# Mutating a minibinder against a cyclic nucleotide-binding domain

The target is a cyclic nucleotide-binding domain-containing protein from Chromatiaceae. Its site combines a largely hydrophobic helical surface, bordered by acidic residues, with neighboring strands and loops. The binder has 63 residues and lays two helices across this site.

Target sequence: MFIEYVQGLLSSPRLCEGVAWARRGFNPADTLIAEGSRGESLFIVEEGRLAVLGWAQLQNQPGMEVLLTELSVGDVFGESSLVDDCPSLATIRALTPGSVLEINGAMLTVYLDDHPQQGYLFFKELLAAELANLARANRGVLELSTIGVRLRGLRGYP

Starting binder sequence: MEFTEEEVEELVEEVEDFIENGEEDPEDYRRAKHLVSRLIKLKKYANEVLEFAKLIEKELEEE

A model of the two together, with the target as the first chain:
Amino acid sequence: MFIEYVQGLLSSPRLCEGVAWARRGFNPADTLIAEGSRGESLFIVEEGRLAVLGWAQLQNQPGMEVLLTELSVGDVFGESSLVDDCPSLATIRALTPGSVLEINGAMLTVYLDDHPQQGYLFFKELLAAELANLARANRGVLELSTIGVRLRGLRGYP
Amino acid sequence: MEFTEEEVEELVEEVEDFIENGEEDPEDYRRAKHLVSRLIKLKKYANEVLEFAKLIEKELEEE
């Protein structure tokens, strides 16, 4: 599982706890990431559940917060911290008490650049996790991208 | 940004091929980083589509 791989990676003395990463607790309604912010951290859920929230607005109407998906143990968020000039994609807000591993994206990238075999394995696992999350959260994305936004709602399948 | 159905399929296939056939070397490490960047862009687009779809569903329920 991706979280077990990352926990093994974080055992390296080159990735110092309290400097490169930390365990962070959260309580319901805590906002861990605000959409559009330039967060510095990648997060992995150790315990609890969190909401991934978007903002939907049509011209001349009040906007509304929308639930895009939920995150649970082993899920990753804040991955935009690994990409230059990439603001956070959504707001992440805790639904329950829990904890995350918070990892500094820049320090992780420097470490992985110096250890490209580990970097390869890390990004391979990350890609697999992100593809699975994308498929789960946006079941119709492939089908809807050519239809246009006004014809049918995006629907997730189990 | 927008993605066509073909562009989505191509990126997904590229990621799947990398997962299945990639190698532990510096070239594939750099390729993996590039694929993550592209997948994050797709995720942003997919979120925008989902946001709009949920707004439309709510409007239909109110009518």

Every structure and every effect on binding described here comes from computation, not experiment. Each trial mutates the best design so far, and residues belong to the binder unless assigned to the target.

## Trial 1: Val36→Ile, Asn47→His and Lys54→His

Val36 touches target Phe123, Leu126 and Leu127, while Asn47 and Lys54 lie along target residues 66–68. Predicted affinity following these mutations is maintained relative to the starting design. Ile36 and His47 keep the same partners, and His54 retains a hydrogen bond to the target's Leu67 backbone, which may explain the tolerance. The mutations are not kept.

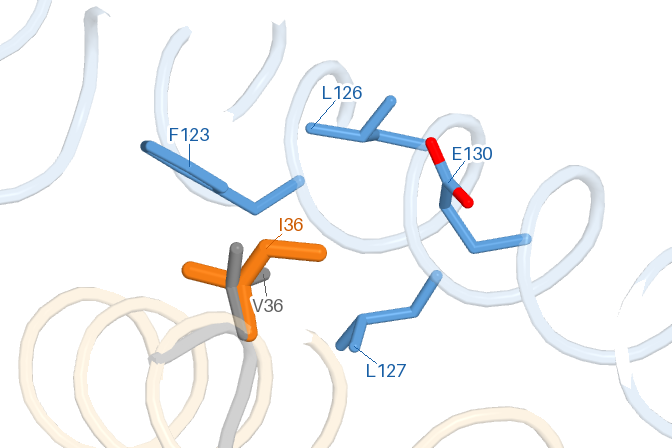
Val36→Ile, with the old side chain gray, the new one orange, and target Phe123, Leu126, Leu127 and Glu130 blue. Only one of the repeated predictions is pictured each time, with dashes for its possible hydrogen bonds; the text goes by what most predictions agree on, which may be fewer bonds.

## Trial 2: Phe18→His and Leu39→Gln

Phe18 rests against target Tyr120, Lys124 and Leu127, and Leu39 against target Glu130 and Leu131. If the binder takes on both mutations, its predicted engagement is severely impaired. No reliable bound arrangement emerges. Making two hydrophobic contact residues polar is a plausible cause.

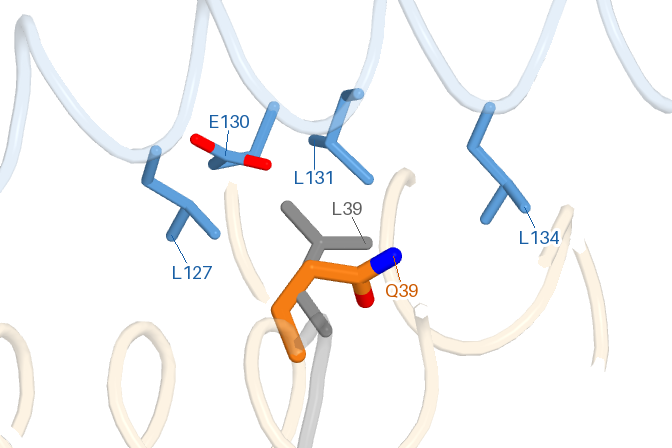
Leu39→Gln beside target Leu127, Glu130, Leu131 and Leu134.

## Trial 3: Glu23→Trp and Phe52→Tyr

Glu23, in the connecting loop, grazes target Tyr120, and Phe52 touches target Leu58. The pair seems unfavorable to modelled binding. Trp23 makes a backbone hydrogen bond to target Tyr120 and Tyr52 keeps its partner, but contacts with target Leu121 and Leu89 lapse elsewhere, perhaps outweighing the gain.

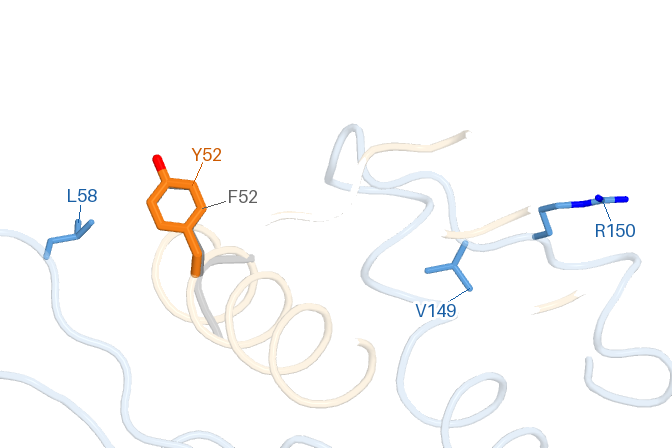
Phe52→Tyr beside target Leu58, Val149 and Arg150.

## Trial 4: Glu24→Ile, Leu35→Met and Leu55→Phe

Glu24 meets target Tyr120 and Leu121, Leu35 meets target Leu127, and Leu55 sits among target Ala56, Gln57, Leu58 and Met64. This variant is predicted to lose affinity. Ile24 adds target Gln117, Met35 keeps its partner, and Phe55 trades target Gln57 for Gln61. These contacts do not explain the loss.

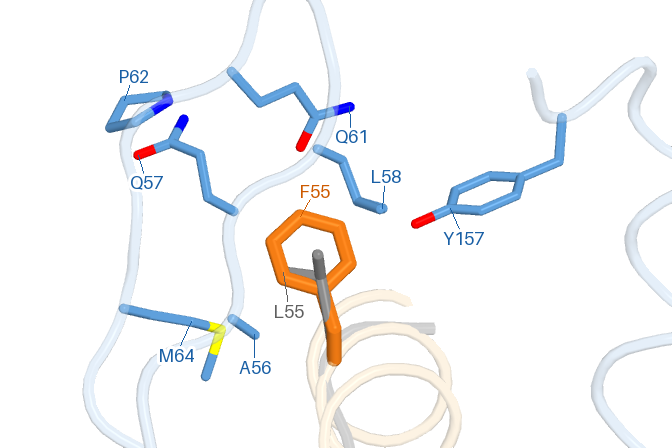
Leu55→Phe among target Ala56, Gln57, Leu58, Gln61 and Met64.

## Trial 5: Tyr45→Trp and Glu51→Ala

Tyr45 has no lasting target contact. Glu51 touches target Gly54, Trp55 and Val66, near the like-charged target Glu35. Computed affinity following both mutations is maintained. Trp45 stays free, and Ala51 touches only target Gly54, so relief of repulsion may offset lost packing. Neither mutation is kept.

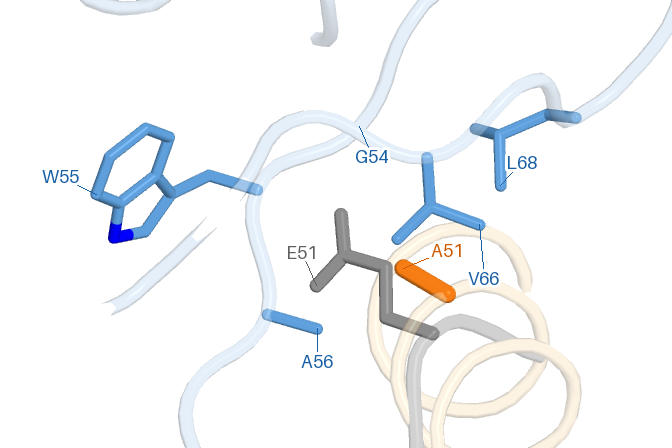
Glu51→Ala beside target Gly54, Trp55 and Val66.

## Trial 6: Glu23→Leu, Leu39→Tyr and Ile40→Gln

Glu23 skims target Tyr120, Leu39 contacts target Glu130 and Leu131, and Ile40 contacts target Glu79 and Leu89. With these mutations, engagement is expected to be greatly impaired. Leu23's backbone and Gln40 gain hydrogen bonds, but Tyr39 leaves target Leu131 for Leu127 and Leu134, and Gln40 loses target Leu89. The polar gains probably cannot repay the disturbed hydrophobic packing.

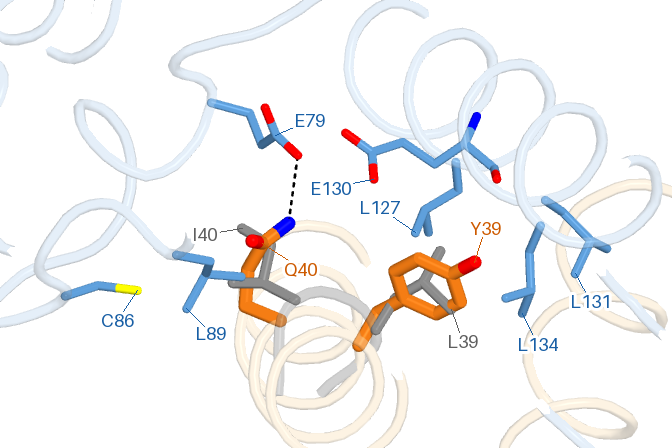
Leu39→Tyr and Ile40→Gln near target Glu79, Leu89, Glu130 and Leu131.

## Trial 7: Glu51→Tyr and Lys58→Met

Glu51 lies on the target's strands near its Glu35, and Lys58 touches target Met64. The mutations appear unfavorable to predicted binding. Tyr51 hydrogen-bonds to the target's Trp55 backbone, and Met58 adds target Ala56 and Leu58. Leu55 loses target Met64, however, suggesting that the new side chains compete with existing packing.

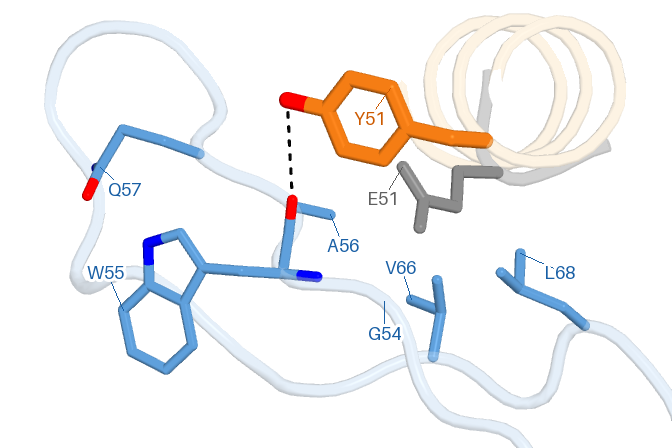
Glu51→Tyr beside target Gly54, Trp55, Ala56 and Val66.

## Trial 8: Phe3→Ser and Ala32→Ile

Phe3 makes no consistent target contact, while the small Ala32 touches target Phe123. The variant is predicted to lose much affinity. Ile32 also reaches target Tyr120, Lys124 and Leu127, while Phe18 loses the latter two and Ile19 loses a backbone hydrogen bond. The added bulk probably crowds the first helix, although Ser3 could also affect the fold.

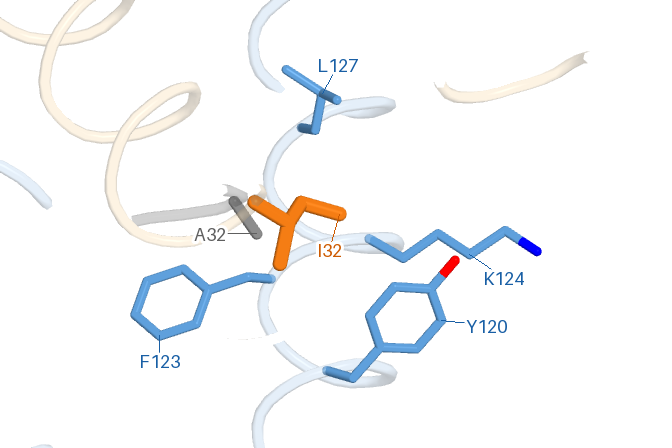
Ala32→Ile among target Tyr120, Phe123, Lys124 and Leu127.

## Trial 9: Val36→Ile, Tyr45→Arg and Leu55→Ile

Val36 faces the patch around target Phe123, Tyr45 lacks a steady partner, and Leu55 lies by target Leu58. Modelled affinity decreases following these mutations. Ile36 adds target Glu130, Ile55 loses target Gln57, and both Ile40 and Lys43 leave target Leu89. Those losses may matter, but no single mutation can be blamed.

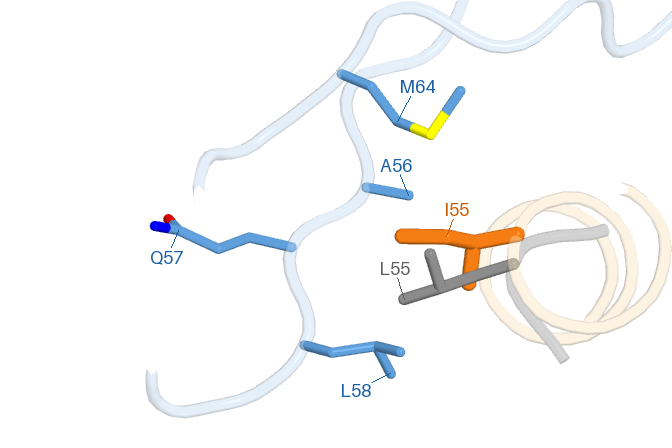
Leu55→Ile among target Ala56, Gln57, Leu58 and Met64.

## Trial 10: Glu23→Leu and Leu55→Gln

Glu23 brushes target Tyr120, and Leu55 covers target residues 56–58 and Met64. If the binder adopts this pair, its predicted engagement is impaired. Leu23 remains peripheral, while Gln55 loses target Gln57 and Met64. A polar amide may suit this mostly nonpolar patch poorly.

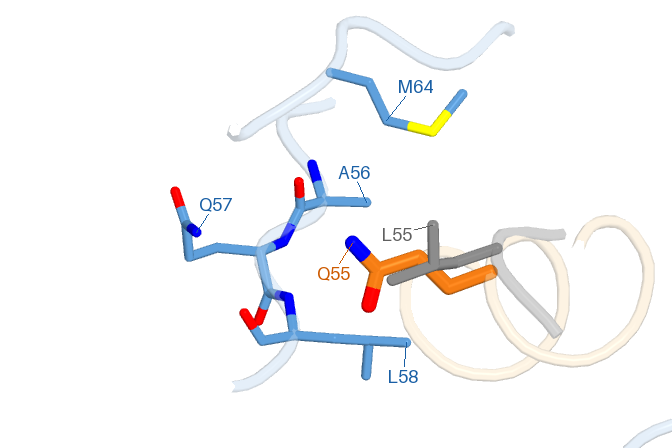
Leu55→Gln among target Ala56, Gln57, Leu58 and Met64.

## Trial 11: Glu23→Gln, Glu24→Pro and Lys43→Leu

Both glutamates border target Tyr120. Lys43 forms salt bridges with target Glu79 and Glu130 and touches target Leu89. The combination seems favorable to computed binding, and all three mutations are carried forward.

Leu43 gives up the salt bridges to lie against target Asn133 and Leu134. Gln23 stays peripheral, Pro24 touches target Gln117 and Tyr120, and Pro26 now reaches target Pro116. Burying leucine avoids the cost of stripping water from a charge, and proline may steady the loop. Either could account for the gain.

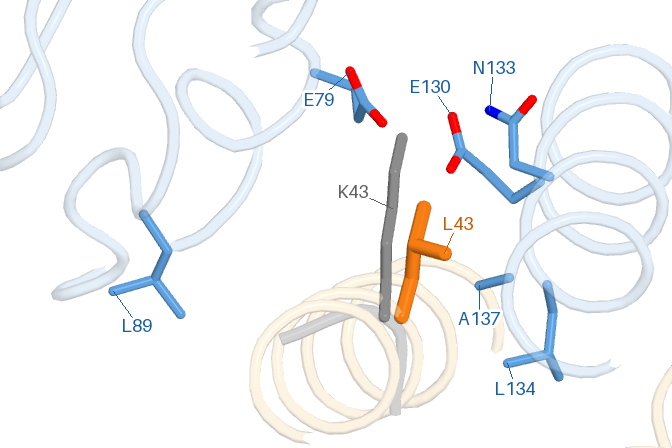
Lys43→Leu near target Glu79, Glu130, Asn133 and Leu134.

## Trial 12: Ile40→Val and Leu55→Phe

Ile40 now touches target Glu79 and Val83, and Leu55 remains by target Leu58. This variant is expected to keep the affinity of the best design so far. Val40 adds target Ser80, and Phe55 again trades target Gln57 for Gln61. Both sites apparently accept another hydrophobic shape, but neither mutation is kept.

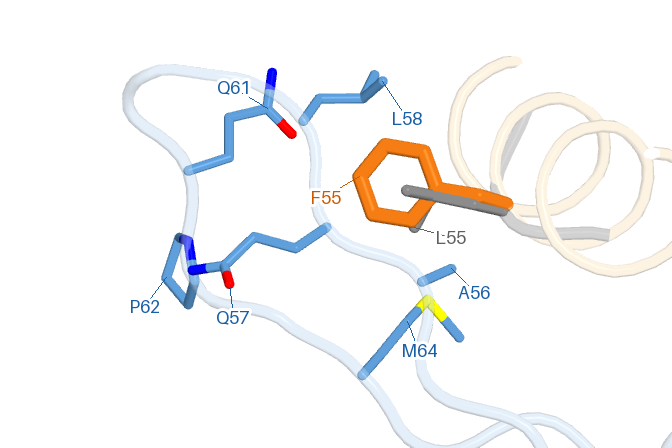
Leu55→Phe beside target Ala56, Leu58, Gln61 and Met64.

## Trial 13: Asp28→Gln, Ser37→Ile and Leu50→Phe

Asp28 touches target Tyr120, Ser37 touches target Val83, and Leu50 fits between target Leu68, Gly140 and Val141. Predicted affinity decreases sharply. Gln28 and Ile37 keep their partners, and Phe50 adds target Val66 and Leu144. Lys54 loses its packing and hydrogen bond with target Leu67, possibly displaced by the ring.

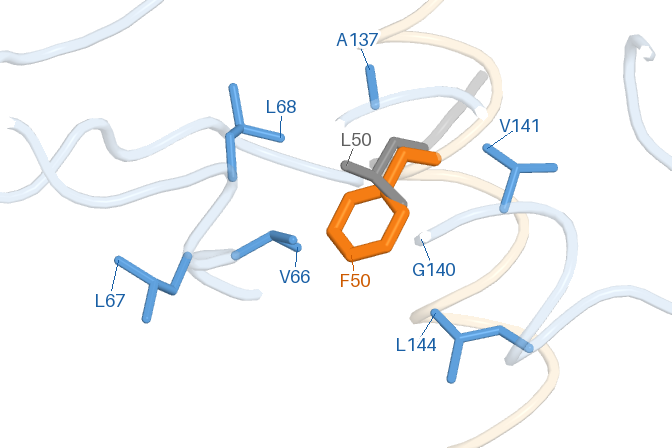
Leu50→Phe among target Val66, Leu67, Leu68, Val141 and Leu144.

## Trial 14: Ala32→Ser, Leu42→Ile and Glu57→Ile

Ala32 now only grazes target Phe123 and Leu127, Leu42 meets target Leu134, and Glu57 meets target Leu144. With these mutations, modelled engagement is impaired. Ser32 contacts target Phe123, Ile42 keeps its partner, and Ile57 adds target Ile147. The contacts offer no clear cause, though a hydroxyl in nonpolar surroundings may be costly.

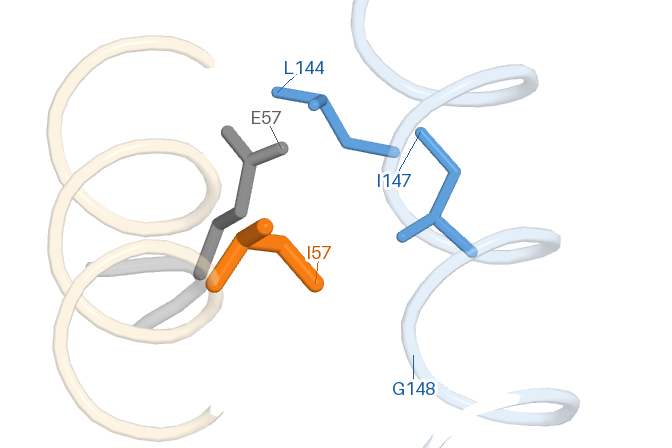
Glu57→Ile beside target Leu144, Ile147 and Gly148.

## Trial 15: Gln23→Phe, Leu39→Val and Lys44→Tyr

Gln23 skims target Tyr120, Leu39 touches target Glu130 and Leu131, and Lys44 touches target Cys86 and Leu89. The set appears unfavorable to predicted binding. Phe23 settles against target Tyr120 and Tyr44 retains target Leu89, but the binder shifts. Val39, Val12 and Val15 all lose target Leu131, suggesting that Leu39 helps seat the helices.

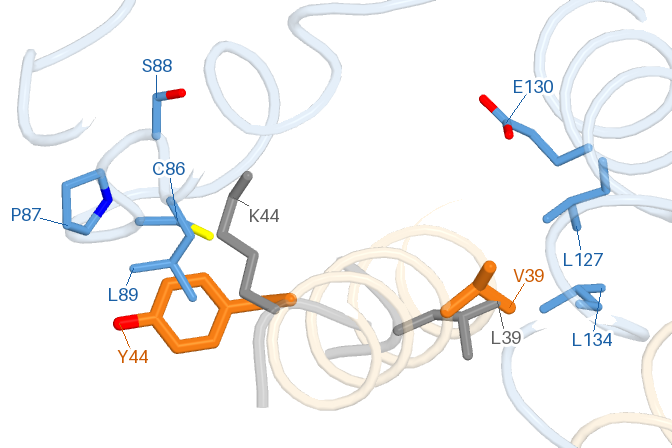
Leu39→Val and Lys44→Tyr near target Cys86, Leu89, Leu127 and Leu134.

## Trial 16: Lys33→Arg, Leu50→Tyr and Glu57→Asp

Lys33 forms a salt bridge with target Asp113, Leu50 lies between target Leu68 and Val141, and Glu57 touches target Leu144. The variant is expected to lose affinity. Arg33 and Asp57 keep their partners, while Tyr50 adds target Leu144. Lys54 again loses packing against target Leu67, consistent with crowding by an aromatic residue at position 50.

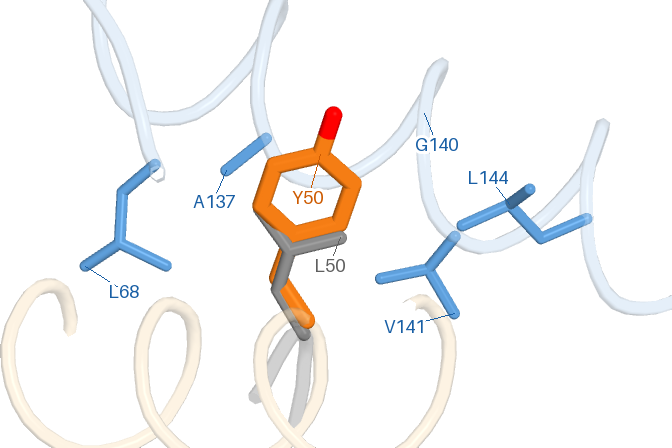
Leu50→Tyr among target Leu68, Gly140, Val141 and Leu144.

## Trial 17: Val36→Phe and Asn47→Tyr

Val36 touches target Phe123, Leu126 and Leu127, and Asn47 touches target Leu68. Computed affinity increases over the best design so far, and both mutations are carried forward.

Phe36 keeps valine's partners and extends to target Glu79, Leu82, Val83 and Glu130. Tyr47 spans target Val52, Leu68 and Ala137. Both rings probably fill space that the shorter side chains leave open, although their contributions cannot be separated.

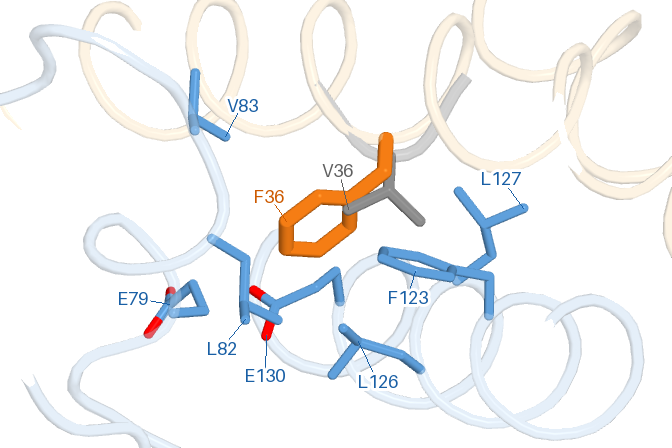
Val36→Phe among target Leu82, Val83, Phe123, Leu126 and Leu127.

## Trial 18: Glu9→Arg and Leu55→Val

Glu9 has no stable target contact, and Leu55 covers target residues 56–58 and Met64. If the binder takes on this pair, its predicted engagement is preserved. Arg9 stays free, and Val55 loses only target Gln57, so the remaining nonpolar contacts seem sufficient. The pair is not kept.

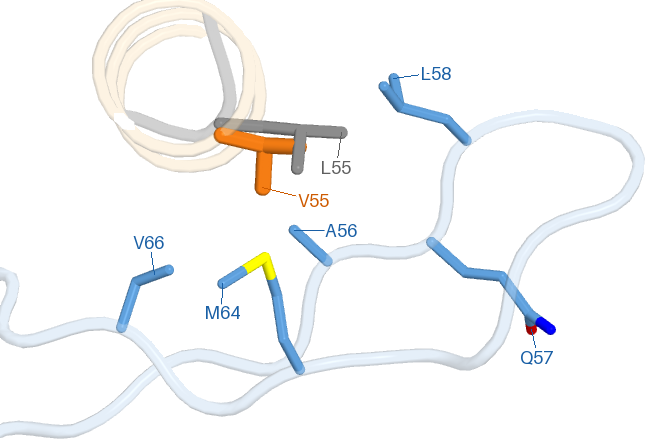
Leu55→Val among target Ala56, Gln57, Leu58 and Met64.

## Trial 19: Phe36→Leu, Glu51→Lys and Glu59→Ile

Phe36 spans the pocket between target Leu82 and Phe123, Glu51 sits near target Glu35, and Glu59 grazes target Leu58 and Gln61. These mutations seem inconsequential for modelled binding and are not kept. Leu36 loses target Glu79, Val83 and Glu130, Ile59 stays peripheral, and Lys51 forms a salt bridge with target Glu35. Better charge pairing may balance reduced packing.

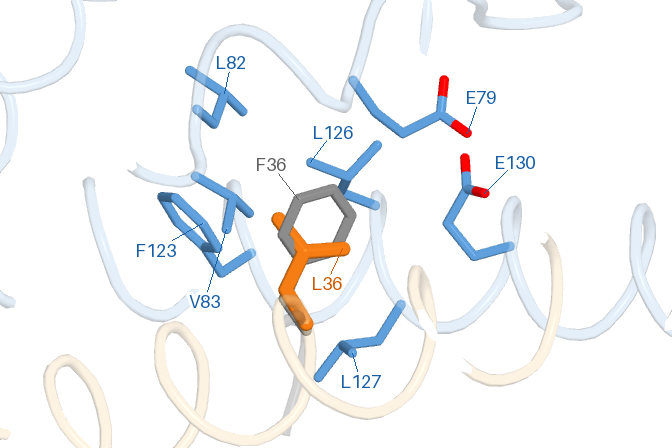
Phe36→Leu among target Glu79, Leu82, Val83, Phe123 and Glu130.

## The resulting design

The best design overall comes from trial 17 and carries Glu23→Gln, Glu24→Pro, Val36→Phe, Lys43→Leu and Asn47→Tyr. It is predicted to bind far better than the starting design, with a confidently modelled interface.

Final binder sequence: MEFTEEEVEELVEEVEDFIENGQPDPEDYRRAKHLFSRLIKLLKYAYEVLEFAKLIEKELEEE

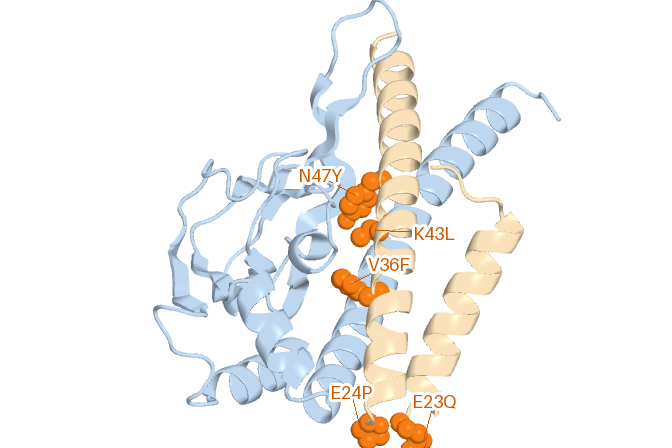
The final complex, with the target pale blue, the binder pale orange, and side chains that differ from the start as orange spheres.

## What this target wants from a binder

The predictions favor a continuous hydrophobic face. Phe18, Tyr29, Phe36, Leu39 and Leu43 follow the target helix from its Tyr120 to its Leu134, while Tyr47, Leu50 and Leu55 extend the interface over the strands and loop. Tyr29 and Lys33 supply polar contacts to target Asp113.

Side-chain size should match the available room. The models favor aromatic rings at positions 36 and 47 together, and leucine at 43 alongside glutamine and proline at 23 and 24. Position 55 can accept several hydrophobic shapes.

Variants with a larger residue at 32, an aromatic ring at 50, a replacement for Leu39, or a polar residue at 18, 40 or 55 all have weaker predicted binding, although each carries other mutations too. Added contacts appear most useful when they leave neighboring interactions in place.